# Exploring a nanobody interface with a PqqD family protein

The target is a PqqD family protein from Actinomycetes.

Target sequence: MTIEQAPVRTVYALEPDVRIRPLPEWAGALVYTPHSPDLHYLNTTAWTVLELCPGRTRDELAEAFVEFVGDTGVEPEQARELLADTVATLRKQHIIAETG

Starting nanobody, numbered sequentially along the chain: QVQLQESGGGLVQAGGSLRLSCAASGSISRFISVGWYRQAPGKQRELVAHSYLRSYTDYADSVKGRFTISRDNAKNTVYLQMNSLKPEDTAVYYCNALRILGDDANIEYWGQGTQVTVSS

Here is the predicted structure of the unmutated complex.
């Protein structure tokens, strides 16, 4: 009997030492990136994507986000476009990265 | 439209315990945040505890170590276990939930509140 190794997965993760402070009263979050030192305010969409992305692949995140907003009247393609733009911004800000 | 209904409040002696429940009429797994606020007479409403999607939690400093928030997604219910209660915990406790509507829009749901009274 042979134990097969699982396929390597490329998933999202927080950048090292990132600090997150949710501000639910403002429907957003503050994020500190100590290694590219800056303080970022995340709006509701960015905060949601940040909450959903750790440990998920690109496809898993897209499915989760589409489902998360799906009964709010947002069409799946609109949700995917919003997600892609949001992920690009979070990566540019050094908040999240892909790892695997 | 989601409705939130609190229960479990009441009168308790200092040092006692209560467990608050918040039943949602819809799925709580679609809320980015669920939690509890409280408001004492003449004071501003304040955060007590929040639970977020990645299962981490926030607590007000005044309740850390005494209160525990939890959720049961299968029952669409949020709980607040309150131990070592003090008279200053006397307040109306409100269940709160936040949902994204997409495109930077959101909606906030509130319960009607449940009274907790801690006598000395």
């Amino acid at each position: 009997m042979t134990i097969e190794q699982a396929p390597v997965r490329t998933v999202y993760a927080l950048e090292p030492d990132v600090r997150i402070r949710p501000l639910p009263e403002w429907a957003g979050a503050l994020v500190y990136t100590p290694h590219s030192p800056d303080l970022h305010y995340l709006n509701t969409t960015a905060w949601t994507v940040l909450e959903l992305c750790p440990g998920r692949t690109r496809d898993e995140l897209a499915e989760a986000f589409v489902e998360f907003v799906g009964d709010t009247g947002v069409e799946p393609e609109q949700a995917r476009e919003l997600l892609a733009d949001t992920v690009a911004t979070l990566r540019k800000q050094h908040i999240i990265a892909e790892t695997g | 439209q989601v409705q939130l209904q609190e229960s479990g409040g009441g009168l308790v002696q200092a040092g006692g315990s209560l467990r608050l429940s918040c039943a949602a009429s819809g799925s709580i797994s679609r809320f980015i945040s669920v939690g509890w606020y409280r408001q004492a007479p003449g004071k501003q409403r304040e955060l007590v505890a929040h639970s977020y999607l990645r299962s981490y939690t926030d607590y007000a400093d005044s309740v850390k170590g005494r209160f525990t928030i939890s959720r049961d997604n299968a029952k669409n219910t949020v709980y607040l276990q309150m131990n070592s209660l003090k008279p200053e915990d006397t307040a109306v406790y409100y269940c709160n939930a936040l949902r994204i509507l997409g495109d930077d829009a959101n909606i906030e749901y509130w319960g009607q509140g449940t009274q907790v009274t801690v006598s000395s």

All structures and binding changes described here are computational predictions, not experimental observations.

## 1. R30E

The first candidate reverses a charge in the nanobody's CDR1, where Arg30 forms salt bridges with target Glu67 and Asp71 and hydrogen-bonds to the Glu67 backbone. It scores far below the starting design, which remains the reference. No reliable binding pose emerges, probably because glutamate is repelled by this acidic patch.

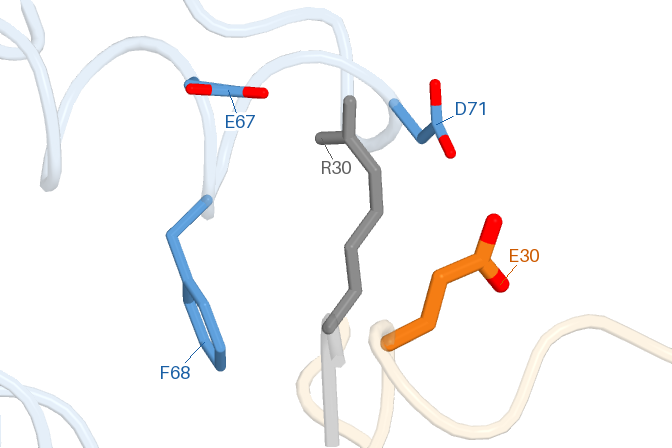
R30E beside target Glu67, Phe68 and Asp71, with the old side chain in gray, the new one in orange and target residues in blue. The close-ups each come from a single predicted structure, whose polar contacts are dashed; the text goes by what most predictions agree on, which may be fewer bonds.

## 2. S29R

Next door, Ser29 only grazes target Phe68. Replacing it with arginine is predicted to be neutral, and the reference stands. Arg29 makes no closer contact, while the nanobody's Arg30 loses its salt bridge to target Glu67. The extra charge apparently finds no partner.

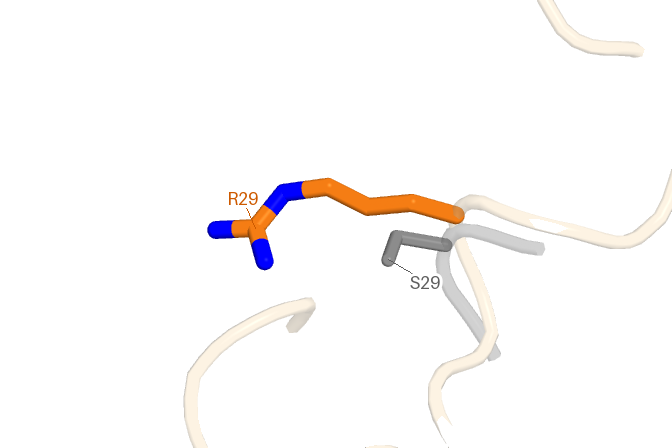
S29R, with no target residue near enough to be drawn.

## 3. R30K

Here lysine replaces the arginine that pairs with target Glu67 and Asp71. The candidate ranks higher and becomes the reference. Lys30 keeps the Asp71 salt bridge and the hydrogen bond to the Glu67 backbone, though not the Glu67 salt bridge. Positive charge seems to suit this site, but the contacts do not explain the preference for lysine.

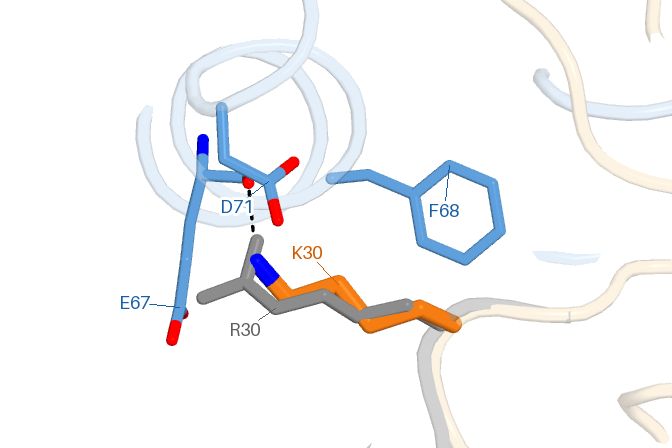
R30K near target Glu67, Phe68 and Asp71.

## 4. L98I

Leu98, in CDR3, rests against target Ala27 and Trp47. Its isomer isoleucine gives a predicted loss and is dropped. Ile98 touches target Pro24 instead, and although the nanobody's Asn106 picks up Ala27, its framework Tyr37 loses target Glu25. Branching closer to the backbone probably fits this space less well.

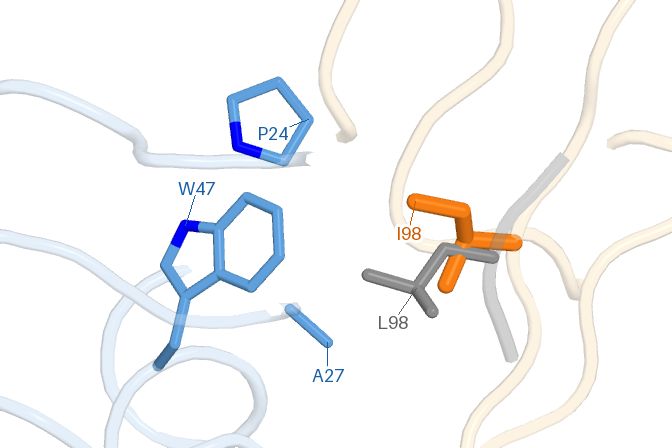
L98I with target Pro24, Ala27 and Trp47.

## 5. R54G

Arg54 in CDR2 contacts target Glu51 and Pro54, holding Glu51 through a salt bridge and a backbone hydrogen bond. With glycine here, the design ranks far lower, and the model cannot place it with confidence. Removing the side chain eliminates the charge pair and may also loosen the loop.

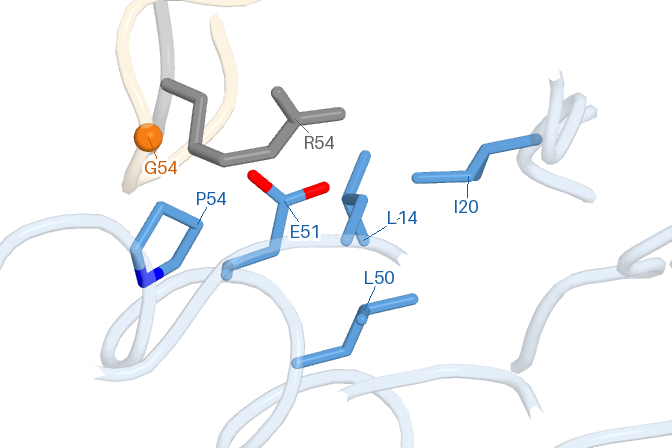
R54G among target Leu14, Ile20, Leu50, Glu51 and Pro54.

## 6. F31R

This candidate puts arginine at CDR1 Phe31, which only brushes target Phe68. It is inferior by the score, so phenylalanine stays. Arg31 does form a salt bridge with target Asp71, but the nanobody's Lys30 and Arg99 both lose theirs, and Arg54 loses its backbone hydrogen bond to target Glu51. The new charge appears to compete for a partner that is already taken.

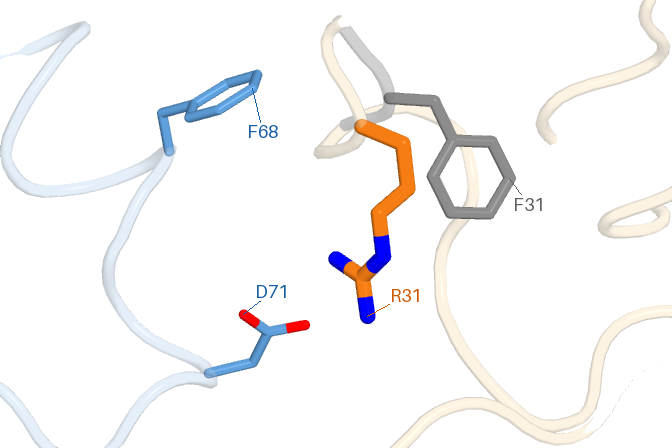
F31R beside target Phe68 and Asp71.

## 7. L98F

Phenylalanine now replaces the leucine lying against target Ala27 and Trp47. The result is a large predicted loss, with no dependable pose. The rigid ring may be too bulky, which together with the isoleucine result suggests that shape matters here as well as hydrophobicity.

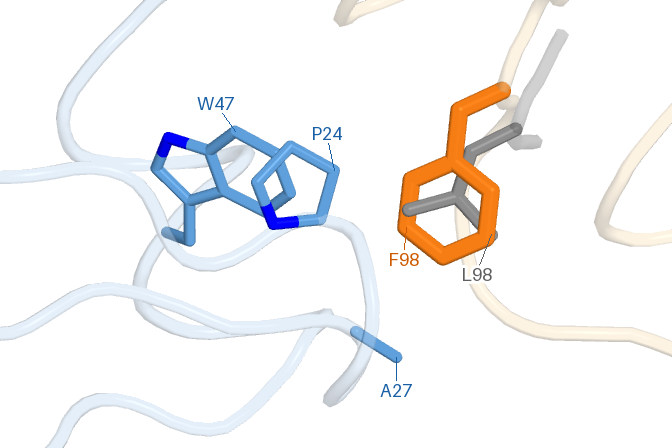
L98F with target Pro24, Ala27 and Trp47.

## 8. D103N

Asp103 in CDR3 makes only glancing contact with target Leu82. Exchanging it for uncharged asparagine is predicted to be beneficial, and the reference now carries R30K/D103N. Asn103 lies lightly against target Val74 and Leu82. The nanobody's Ile100 gains target Phe65 and loses Thr45, while its Leu98 leaves target Trp47. A neutral amide is plausibly easier to accommodate beside hydrophobic residues on an acidic target.

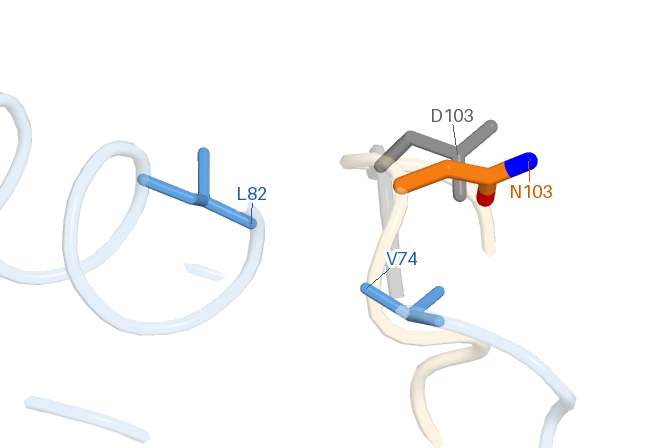
D103N near target Val74 and Leu82.

## 9. I32L

Leucine replaces CDR1 Ile32, which sits against Trp47, Thr48 and Glu51 on a target helix. This candidate scores far below the reference. Leu32 touches the same residues, so the contacts do not account for the drop. Isoleucine's branching may give a closer fit or a better loop shape.

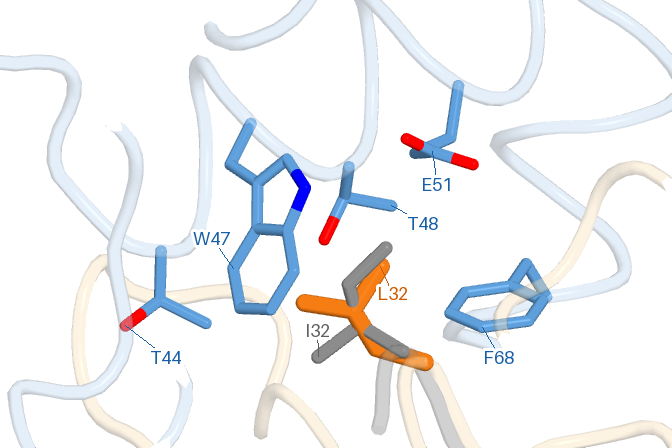
I32L facing target Thr44, Trp47, Thr48, Glu51 and Phe68.

## 10. N106Y

Asn106 in CDR3 nestles against target Thr44 and hydrogen-bonds to it. Tyrosine here is predicted to be strongly deleterious. The ring contacts target Ala27 instead, and the nanobody's Arg99 and Ile100 lose their respective contacts with the target's Phe68 backbone and Thr48. The larger side chain seems to sacrifice a polar anchor and shift the loop.

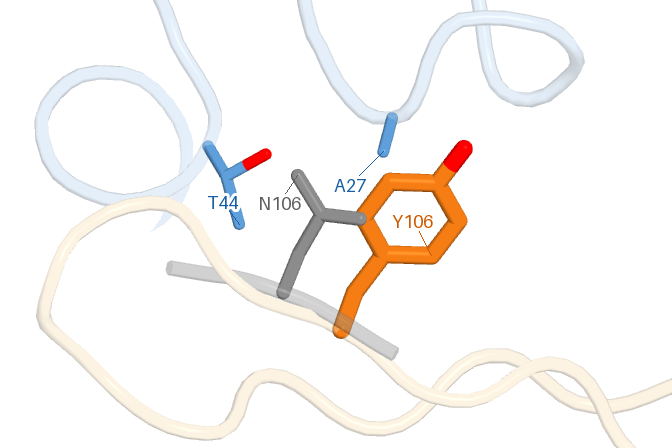
N106Y with target Ala27 and Thr44.

## 11. L98V

In the current reference, Leu98 touches target Ala27 and Thr44. Shortening it to valine makes the design rank far lower. Val98 keeps no stable contact with the target, and the nanobody's Tyr37 again loses target Glu25. Valine probably lacks the reach, leaving leucine the best-shaped residue tried here.

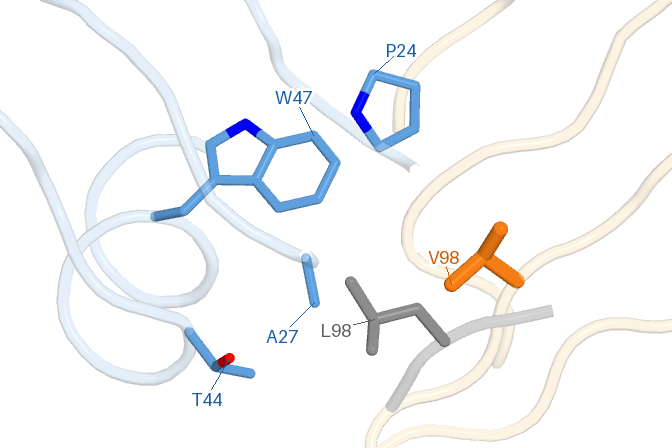
L98V near target Pro24, Ala27, Thr44 and Trp47.

## 12. S33A

Alanine removes the hydroxyl from CDR1 Ser33, at the margin of target Pro24 and Trp47. The candidate scores below the reference. Ala33 is just as peripheral, but the nanobody's Tyr37, Arg99 and Ile100 lose contacts with target Glu25, Phe68 and Phe65, respectively. Serine may help indirectly by supporting the nanobody's binding surface.

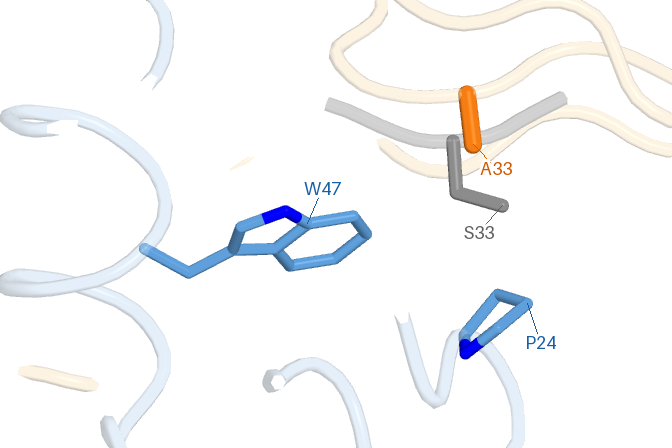
S33A beside target Pro24 and Trp47.

## 13. D104L

Asp104 in CDR3 hydrogen-bonds to target Asn43 and Thr45 and touches Leu82. Replacing it with leucine brings a large predicted loss. Leu104 leans against Asn43, but its side chain cannot accept hydrogen bonds, which is the likely cost. Unlike its neighbor at position 103, this aspartate has polar partners to satisfy.

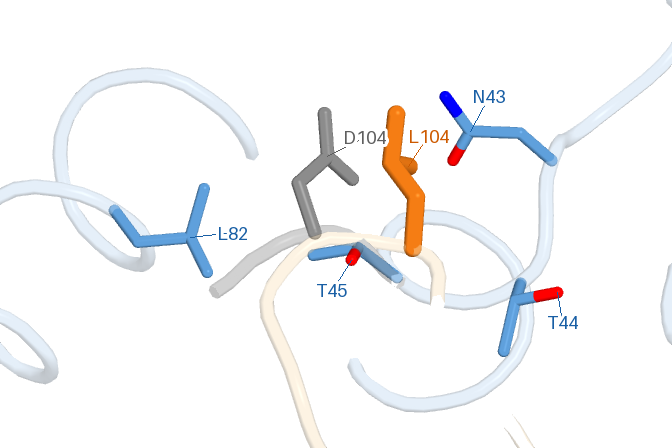
D104L with target Asn43, Thr44, Thr45 and Leu82.

## 14. Y52R

Arginine takes the place of CDR2 Tyr52, whose ring meets target Pro22, Pro24 and Trp47. By the score, the candidate is far inferior. Arg52 keeps Trp47 and gains a salt bridge to target Glu51, but abandons the prolines, while the nanobody's Ile32 loses target Trp47 and Glu51. The charge pair seems a poor trade for a flat ring on a nonpolar patch.

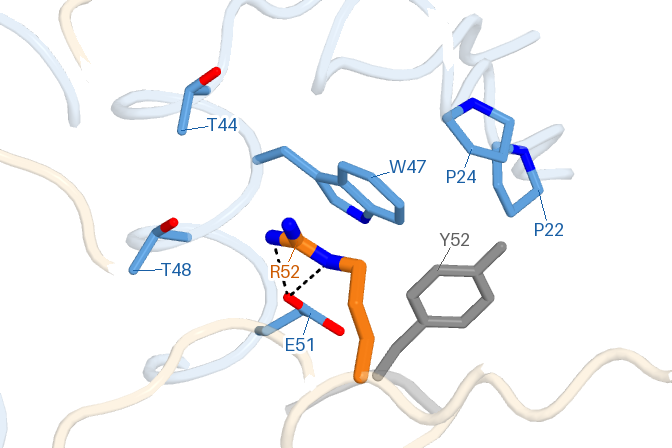
Y52R among target Pro22, Pro24, Thr44, Trp47, Thr48 and Glu51.

## 15. N106H

This replacement puts histidine, a polar ring, where Asn106 hydrogen-bonds to target Thr44. It ranks far lower than the reference. Like tyrosine, His106 contacts target Ala27 and gives up Thr44. Being able to form hydrogen bonds is apparently not enough without asparagine's size and geometry.

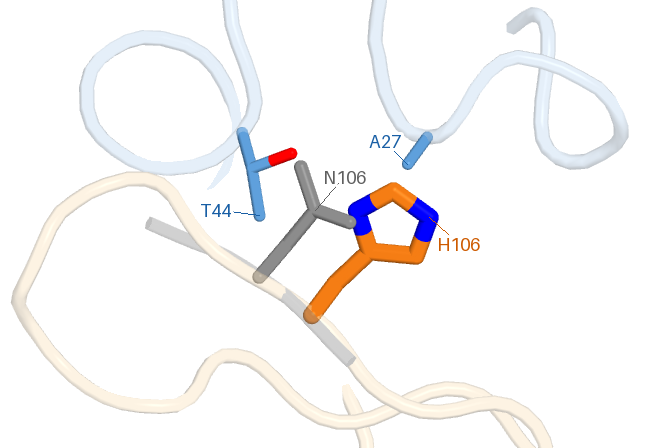
N106H with target Ala27 and Thr44.

## 16. G102S

Gly102 in CDR3 skims target Val69, Thr72, Val74 and Leu82. Serine at this position is predicted to be strongly deleterious. Ser102 presses against Val74, while the nanobody's Ile100 loses target Phe65 and Val69. Even a small side chain may push the loop away, or disfavor a turn that glycine allows.

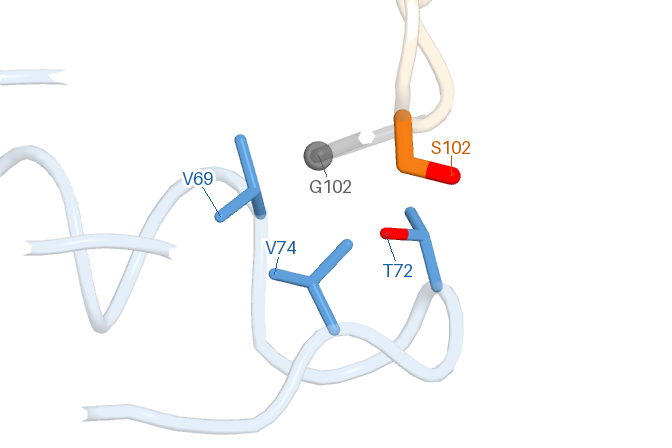
G102S near target Val69, Thr72 and Val74.

## 17. Y52F

Phenylalanine removes just the hydroxyl from Tyr52, the ring against target Pro22, Pro24 and Trp47. This gives a predicted gain and is kept. Phe52 retains the same contacts, so they do not explain the improvement directly. The hydroxyl had no hydrogen bond to the target, and a purely nonpolar ring may be cheaper to bury.

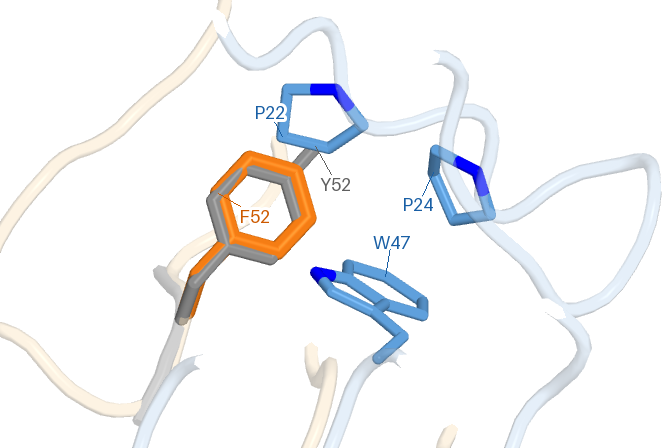
Y52F against target Pro22, Pro24 and Trp47.

## The resulting design

The best design is R30K/D103N/Y52F. It scores far above the starting nanobody, and its interface is predicted with confidence.

Final sequence: QVQLQESGGGLVQAGGSLRLSCAASGSISKFISVGWYRQAPGKQRELVAHSFLRSYTDYADSVKGRFTISRDNAKNTVYLQMNSLKPEDTAVYYCNALRILGNDANIEYWGQGTQVTVSS

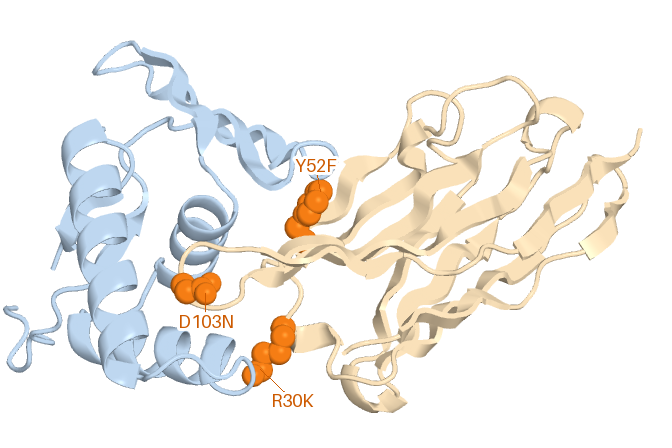
The final complex, with the target in pale blue, the nanobody in pale orange and the side chains that differ from the start as orange spheres.

## What this target wants from a binder

At the target's Pro22, Pro24 and Trp47 patch, the predictions favor a nonpolar aromatic ring at nanobody position 52. Nearby, they favor precise aliphatic shapes: isoleucine at 32 against the target's Trp47 helix, and leucine at 98 against target Ala27 and Thr44. The nanobody's Leu53 and Ile100, which were never varied, cover target Phe68.

For the acidic sites, they favor positive residues, with lysine at 30 facing target Glu67 and Asp71, and arginine at 54 facing target Glu51. The untested Arg99 also pairs with Asp71.

In CDR3, they favor Asp104 and Asn106 as hydrogen-bonding partners for target Asn43, Thr44 and Thr45, along with glycine at 102 and neutral asparagine at 103. In CDR1, serine is preferred to alanine at 33.

The predictions argue against negative charge at 30, glycine at 54, rings at 106 and leucine at 104. They also discourage adding arginines at 31 or 52, whose new salt bridges come at the expense of existing contacts.